Editing a nanobody against a Clostridia transglutaminase-like protein

Target, a transglutaminase-like superfamily protein from Clostridia: MKMIQEICNQLKEELLDNGYEYGFFLNGKTYRPDMSEGFDRKFYGRLLAEYRIQNPRDTKKAKVGTCHDIVVLMKAILDEQNIPSKIWLIHNRKHGKFHSVLTFYAENKTIYLELTPQSKKPWYGKELVFDNEQSFISEYSKDGCEVIEITSDVVIGEAPMFVLSRMEQ

Starting nanobody: EVQLVESGGGLVQAGGSLRLSCAASGFTFSDYAMYWYRQAPGKQRVVVASISTRGITAYSNSVKGRFTISRDNAKNTVYLQMNSLKPEDTAVYYCARLSDGTGYYKLHWGQGTQVTVSS

This is the structural model for those sequences.
């Protein structure tokens, strides 16, 4: 638990304390959703058609990222410390929603820490510790959600085809 | 009424080429990103290519380098040029755009056009 806390504190220091915002950076311009009227069709249309998964360096410099960019940055930080981690897609089929999350592995536990900016999840910024990976998968497979490992499918500079291929499945 | 009508499918030999078209009506075509999907027999419908309102393209790894998506906003048409076709490209090909309705990742689909690649 002490090693887990130290790892989580490093991630939180980077991602909670540095003014990161939800959105993406493209050709010198930042795009963020306008939440004032609910679903922002223009933002999500651009996200689905133009967005490319950001290099961690650019995410850190611009302080803006989608859930995909945040988990890529988290993985880069963890990889530098030789801490094993995986990236997952949570697909809520009922509501047509996608979310990328990361687990890391330390002290024989599976740890999920939600750090995507402006998350409304009640566990945002709080490490969730699971006895094993299957317990994590089982927890987030409830209510018609599918949990898919996408570690090898998340490629810097590419469109998130793993989302596009699962739309209306 | 949003309508997407695919055409240009057919039977083609492996190594051959085919050009699909999707005629759009009932909406301001230039305001929407457009997509090609395909569904092989017994498989899930999967994305092949996308093109943004500004002409930015993306491709699945299985077609990258062989397929080219393009659009002509004056004709309200999106195209898929398919080169170096393989038997595994056999599928029904669908044109799609993002729905205006509720839900973040809902698509409006065309009827589809069959592409069959013989070995």
């Amino acid at each position: 638990m002490k090693m887990i806390q130290e790892i989580c504190n490093q991630l939180k220091e980077e991602l909670l304390d540095n003014g990161y915002e939800y959105g993406f950076f493209l050709n010198g311009k930042t795009y963020r959703p306008d939440m004032s009227e609910g679903f922002d069709r223009k933002f999500y249309g651009r996200l689905l058609a133009e967005y490319r998964i950001q290099n961690p360096r650019d995410t850190k410099k611009a302080k803006v990222g989608t859930c995909h960019d945040i988990v890529v940055l988290m993985k880069a930080i963890l990889d530098e410390q030789n801490i094993p981690s995986k990236i997952w897609l949570i697909h809520n089929r009922k509501h047509g929603k996608f979310h990328s999350v990361l687990t890391f592995y330390a002290e024989n536990k599976t740890i999920y820490l939600e750090l995507t900016p402006q998350s409304k999840k009640p566990w945002y910024g709080k490490e969730l510790v699971f006895d094993n990976e299957q317990s994590f998968i089982s927890e987030y497979s409830k209510d018609g959600c599918e949990v898919i490992e996408i570690t090898s499918d998340v490629v810097i500079g590419e469109a998130p085809m793993f989302v596009l291929s699962r739309m209306e499945q | 009424e949003v309508q997407l009508v695919e055409s240009g499918g057919g039977l083609v030999q492996a190594g051959g080429s085919l050009r699909l078209s999707c005629a759009a009506s009932g909406f301001t075509f230039s305001d929407y990103a457009m997509y090609w999907y395909r569904q092989a027999p017994g498989k899930q419908r999967v994305v092949v290519a996308s093109i943004s309102t500004r002409g930015i393209t993306a491709y699945s790894n299985s077609v990258k380098g062989r397929f080219t998506i393009s659009r002509d906003n004056a004709k309200n048409t999106v195209y898929l040029q398919m080169n170096s076709l393989k038997p595994e490209d056999t599928a029904v090909y669908y044109c799609a755009r993002l729905s205006d309705g509720t839900g973040y990742y809902k698509l409006h689909w065309g009827q589809g056009t069959q592409v069959t690649v013989s070995s």

The site spans the target's helical residues from Arg41 to Glu50, a loop and strand from Arg93 to Phe98, and the stretch from Glu158 to Gln169. The binder's CDR2 meets target Glu50 and Arg52, its framework covers target Met161, Leu164 and Ser165, and its CDR3 reaches target Arg41, Leu48, Phe98 and Met167. Numbering is sequential along each chain, with no antibody scheme, and every edit is to the binder. All structures and outcomes here are computed estimates, and none has been measured.

Trial 1. Q: Assume S52N/Y104L is introduced into the starting design. Is binding predicted to drop? A: Yes, sharply. Originally, Ser52 in CDR2 sits against target Ala49 and hydrogen-bonds to target Glu50, while Tyr104 in CDR3 rests on target Lys97. The variant cannot be placed reliably on the target, and neither edit can be blamed alone.

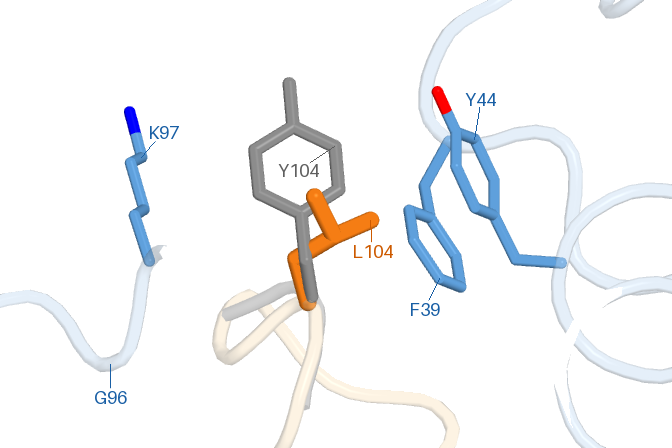
Y104L near target Phe39, Tyr44 and Lys97, with the old side chain gray, the new one orange and target residues blue. Only one of the repeated predictions is pictured each time, with dashes for its possible hydrogen bonds; the text goes by what most predictions agree on, which may be fewer bonds.

Trial 2. Q: Does S52Y/L107Y improve predicted binding? A: No, it is a large regression. Tyrosines replace the small Ser52 beside target Glu50 and CDR3's Leu107 against target Met167. No dependable pose emerges, so crowding by the rings is only a possible explanation.

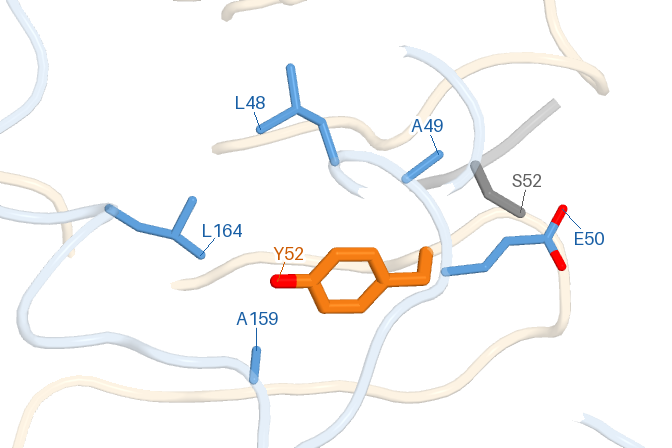
S52Y with target Leu48, Ala49 and Glu50.

Trial 3. Q: Is the Y105E/K106V variant a weaker or stronger predicted partner? A: Much weaker, it appears, with no settled pose. In CDR3, Lys106 only grazes the target, but Tyr105 lies against target Leu48, Phe98 and Met167. A charged glutamate probably suits that greasy patch poorly.

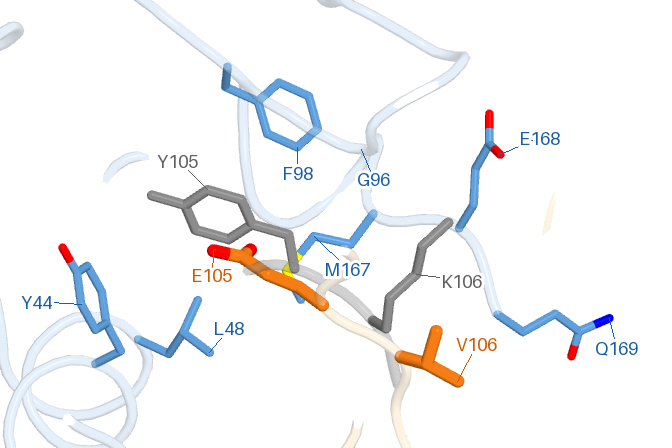
Y105E/K106V with target Leu48, Phe98, Met167 and Glu168.

Trial 4. Q: Suppose S52N/G103P is introduced. Is binding expected to fall? A: Yes, steeply, and the pose becomes uncertain. Asparagine may not reproduce Ser52's bond to target Glu50. Proline could also restrict CDR3 where the flexible Gly103 brushes target Phe39.

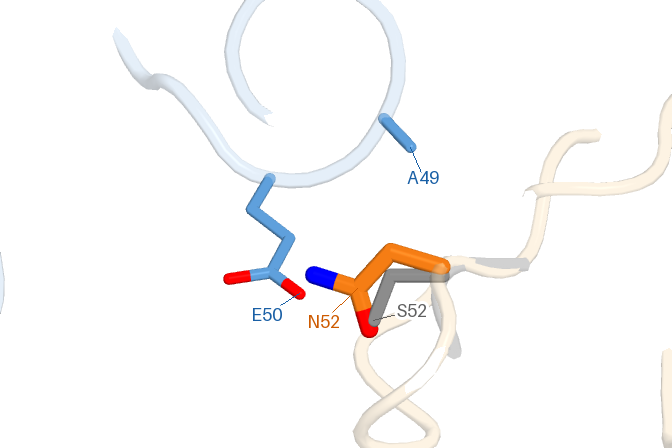
S52N beside target Ala49 and Glu50, with the variant laid onto the earlier design's pose.

Trial 5. Q: Does S52D/G103L represent a computed improvement? A: No, a major setback. Aspartate would put a negative charge beside target Glu50, where Ser52 offers a hydrogen bond, and leucine adds bulk near target Phe39. Repulsion is plausible, but there is no trustworthy pose to show it.

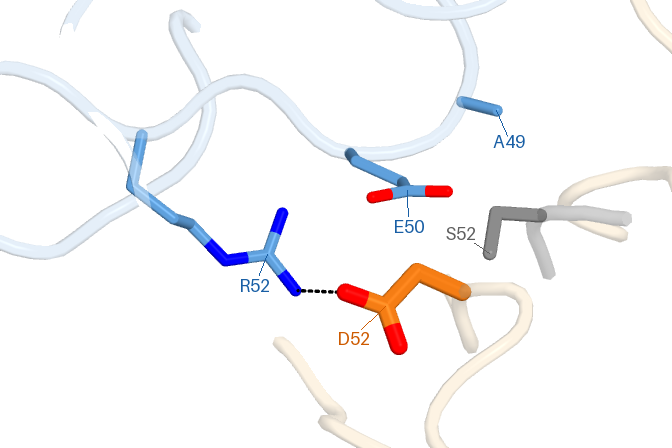
S52D with target Ala49, Glu50 and Arg52.

Trial 6. Q: Is G103N/Y104I modelled as a weaker or stronger partner? A: Far stronger, and it becomes the current lead. Where Tyr104 leans on target Lys97, Ile104 nestles against target Phe39, Tyr44 and Leu48, a hydrophobic surface that likely suits its branched side chain. Asn103 makes only light contact around target His95. Binder Tyr105 gains a backbone hydrogen bond with target Glu168, although binder Asp100 loses its salt bridge to target Arg41. The credit belongs to the pair.

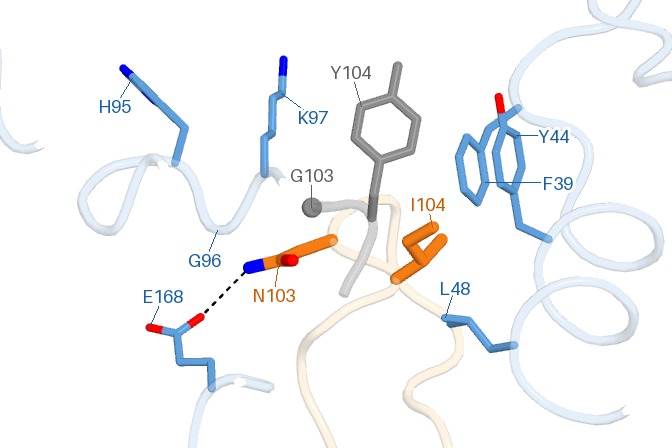
G103N/Y104I with target Phe39, Tyr44, Leu48, His95 and Lys97.

Trial 7. Q: Assume S99K/Y105N is added. Is binding predicted to drop? A: No, it is predicted to rise, and both edits join the current lead. CDR3 position 99 has no steady target contact before or after. Asn105 gives up the ring's contacts with target Leu48 and Phe98, touches target Gly96 and Met167, and keeps the backbone bond to target Glu168. Binder Asp100 regains its salt bridge, and binder Tyr35 settles on target Leu164. The smaller residue may let the loop seat better, though Lys99 could contribute indirectly.

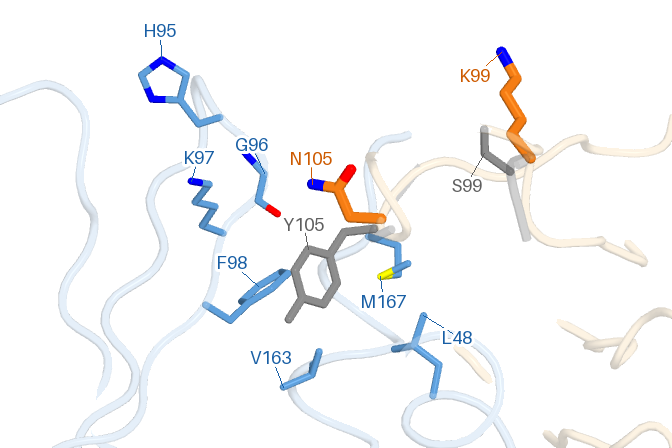
S99K/Y105N with target Leu48, Gly96, Phe98 and Met167.

Trial 8. Q: Does R54E/Y59F improve modelled binding? A: No, it is a severe regression. In CDR2, Arg54 forms a salt bridge with target Glu50, whereas Glu54 hardly reaches it, and binder Ser52 loses its hydrogen bond too. Position 59 only skims target Met161 with either ring, so the charge reversal is the likelier cause.

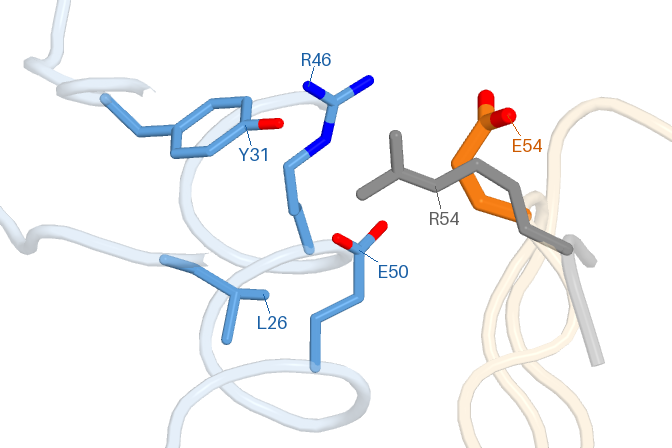
R54E with target Arg46 and Glu50.

Trial 9. Q: Is I104Y/N105Y expected to be a weaker or stronger partner? A: Much weaker. The restored Tyr104 touches target Phe39 and Tyr44 but lacks isoleucine's contact with target Leu48. Tyr105 takes up that contact, yet loses the backbone bond to target Glu168. Binder Thr102 also leaves target Phe39, suggesting that the rings reshape the loop unfavorably.

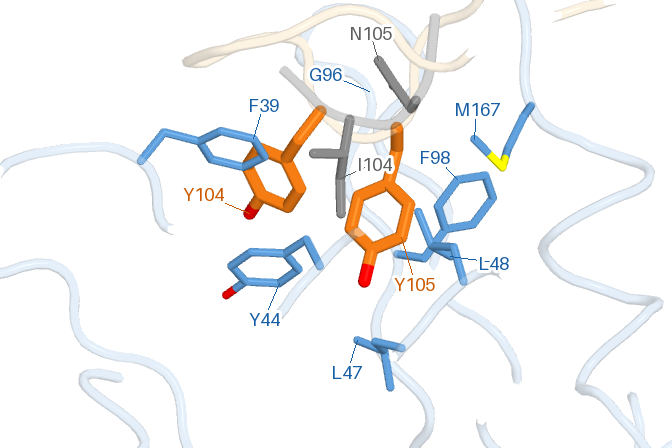
I104Y/N105Y with target Phe39, Tyr44, Leu48 and Phe98.

Trial 10. Q: Suppose I56V/A58S is made in CDR2. Is binding predicted to fall? A: Yes, it is predicted to fall. Ile56 rests on target Glu50, while the shorter valine meets target Arg52 instead. Ser58 adds a hydrogen bond to the backbone of target Ala159, which apparently does not make up for the changed packing.

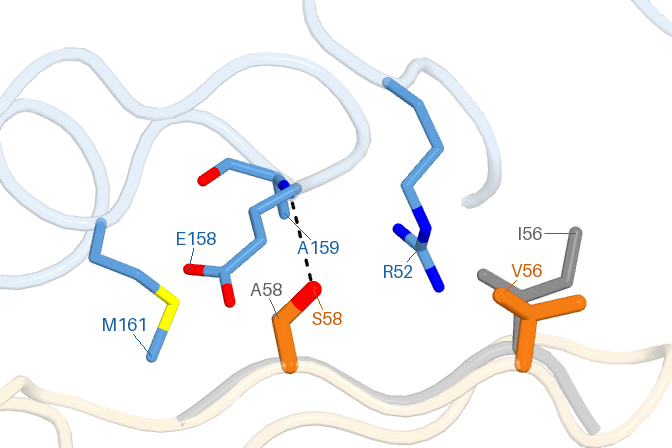
I56V/A58S with target Arg52, Ala159 and Met161, the old binder laid onto the new pose.

Trial 11. Q: Does S52N/N105Y represent a predicted improvement? A: No, a large step back. It replaces both Ser52, bonded to target Glu50, and Asn105, which lies against target Gly96 and Met167. With no reliable pose, the contacts cannot say which matters more.

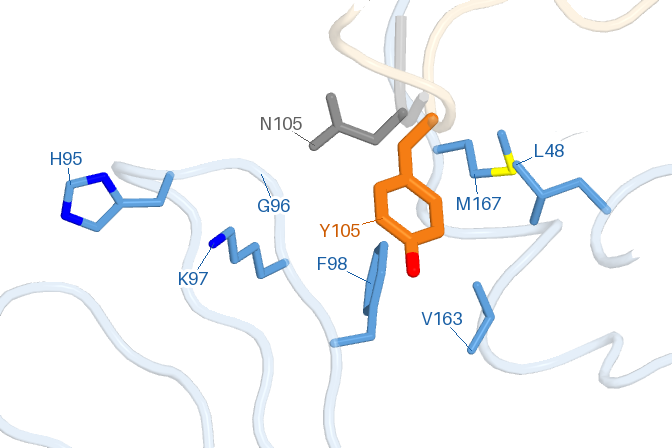
N105Y with target Leu48, Gly96, Phe98 and Met167.

Trial 12. Q: Is S52N/T102R computed to be a weaker or stronger partner? A: Far weaker. Asn52 only brushes target Glu50, without serine's hydrogen bond, and Arg102 in CDR3 finds no steady partner where threonine touches target Phe39. The pose shifts, and binder Ile56 and Thr57 lose their holds on target Glu50 and Arg52, respectively. Serine's small size may help seat this whole stretch of CDR2.

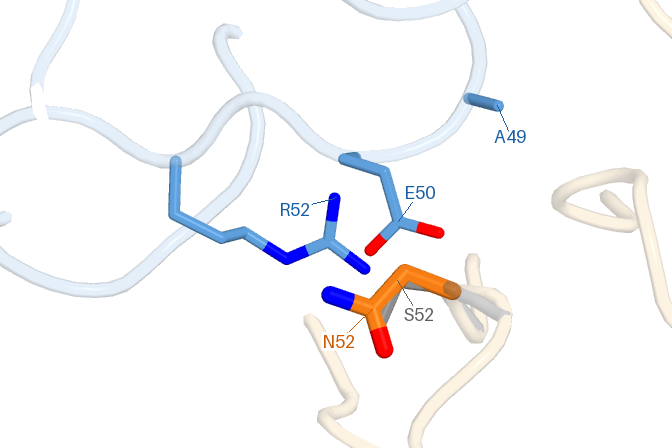
S52N with target Ala49, Glu50 and Arg52, the old binder laid onto the new pose.

Trial 13. Q: Assume N105Y/K106T is introduced. Is binding expected to drop? A: Yes, a drop is predicted. Tyr105 adds hydrophobic contact with target Leu48, Phe98 and Val163 but loses the backbone bond to target Glu168. Thr106 scarcely reaches that glutamate, which Lys106 lies against. The looser hold on the target's tail may outweigh the added packing.

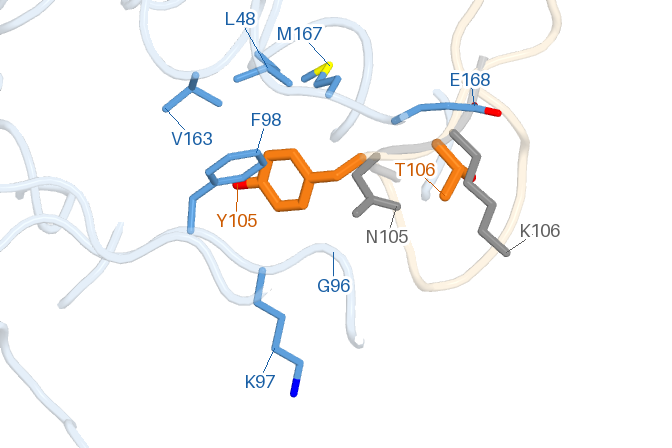
N105Y/K106T with target Leu48, Phe98, Val163 and Glu168.

Trial 14. Q: Does I56S/N105Y improve predicted binding? A: No, it is a large regression. Ser56 gives up isoleucine's packing against target Glu50. Tyr105 here keeps the backbone bond to target Glu168, so losing that bond cannot explain every setback involving this tyrosine. As in trial 10, shortening position 56 may be costly.

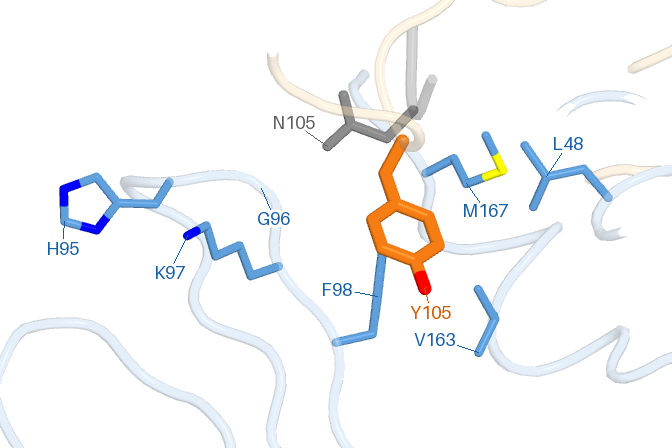
N105Y with target Leu48, Lys97, Phe98 and Val163.

Trial 15. Q: Is L98Y/N105R a weaker or stronger modelled partner? A: Much weaker, it appears. In CDR3, Tyr98 trades leucine's contact with target Leu48 for target Arg41, Gly45 and Met167. Arg105 keeps the backbone bond but stretches to target Phe39 and Phe98, while binder Thr102 and Ile104 lose target Phe39. The larger side chains may be displacing their neighbors.

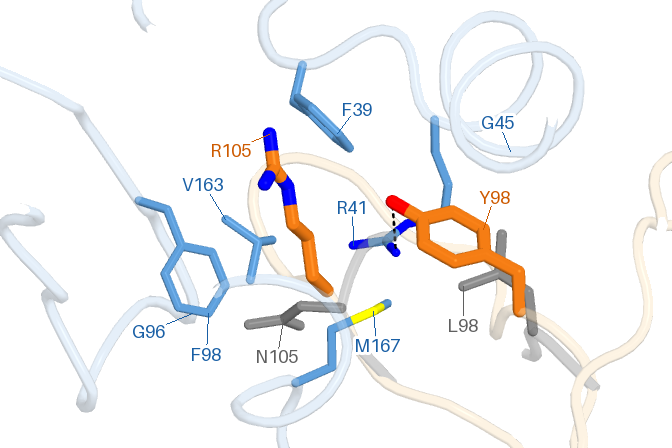
L98Y/N105R with target Phe39, Arg41, Gly45, Phe98 and Met167.

Trial 16. Q: Suppose D100T/T102G is introduced. Is binding predicted to drop? A: No, it is predicted to rise, making this the current lead. Thr100 lies against target Arg41 in place of Asp100's salt bridge. Gly102 gives up threonine's contact with target Phe39 and hydrogen-bonds to that same arginine through its backbone. In CDR1, Asp31 gains a salt bridge with target Lys42, which binder Tyr32 also touches. Glycine's flexibility may permit this arrangement, though neither edit is tested alone.

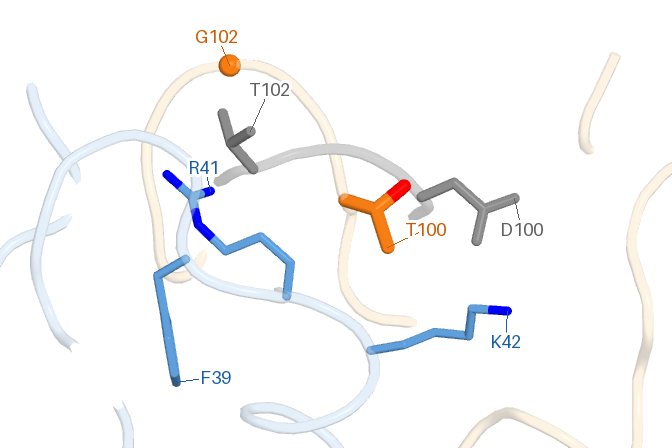
D100T/T102G with target Phe39, Arg41 and Lys42.

Trial 17. Q: Does Y32D/N103H represent a computed improvement? A: No, a steep decline, without a credible pose. In the current lead, Tyr32 rests on target Lys42, while Asn103 bonds to target Arg41 and the backbone of target Lys94. Aspartate removes the ring's packing surface, and histidine may not match asparagine's bonding geometry.

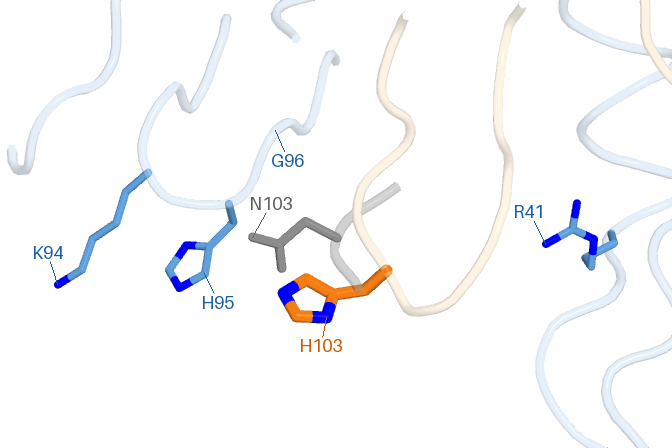
N103H with target Arg41, Lys94, His95 and Gly96.

Trial 18. Q: Is D31N/Y35R predicted to be a weaker or stronger partner? A: Far weaker, so the current lead stands. In CDR1, Asn31 removes the charge that pairs with target Lys42, and Arg35 puts a charge where tyrosine meets the hydrophobic target Leu164. Either could hurt, but the pose is too uncertain to tell.

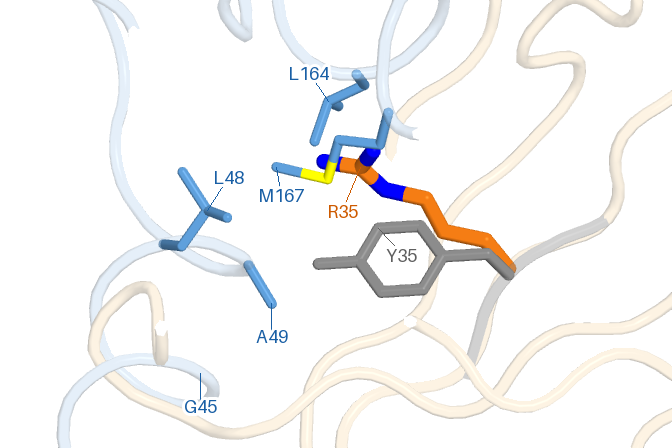
Y35R with target Leu48, Leu164 and Met167, the variant laid onto the earlier design's pose.

The best design overall comes from trial 16. It carries S99K/D100T/T102G/G103N/Y104I/Y105N and is predicted to bind far better than the start.

Final nanobody: EVQLVESGGGLVQAGGSLRLSCAASGFTFSDYAMYWYRQAPGKQRVVVASISTRGITAYSNSVKGRFTISRDNAKNTVYLQMNSLKPEDTAVYYCARLKTGGNINKLHWGQGTQVTVSS

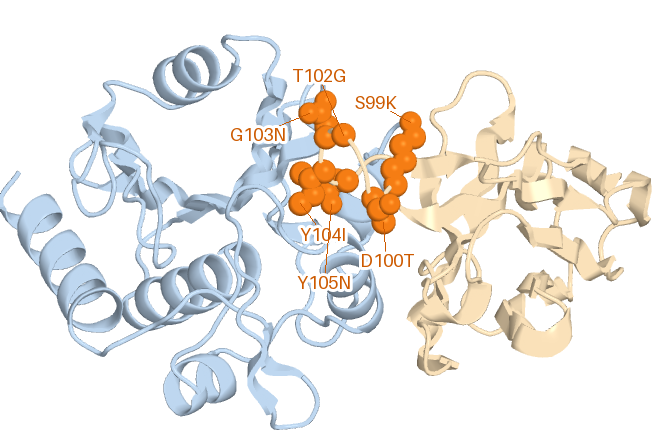
The final complex, with the target pale blue, the binder pale orange and side chains that differ from the start as orange spheres.

The predictions favor a CDR2 built around target Glu50, with a small hydrogen-bonding serine at 52, a positive arginine at 54 and a hydrophobic isoleucine at 56. In CDR1, they favor acidic Asp31 and aromatic Tyr32 at target Lys42, with binder Tyr35 on target Leu164. Framework Tyr37, Val46 and Val47 cover the target helix around Leu164 and Ser165, and binder Lys64 pairs with target Glu158, though no trial tests these positions.

In CDR3, the predictions favor compact side chains and backbone hydrogen bonds. Binder Thr100, Gly102 and Asn103 gather around target Arg41, and the aliphatic Ile104 lies against target Arg41 and Tyr44. The binder's polar Asn105 bonds to target Tyr44 and Gly96, its Leu98 and Leu107 cover target Met167, and its Lys106 reaches the backbone of target Arg93.

The modelled outcomes argue against larger residues at binder position 52, a negative charge at 54, shorter side chains at 56, arginine at 35, and bulky or charged residues at 105. Because every trial pairs its edits, each of these single-position preferences remains an inference.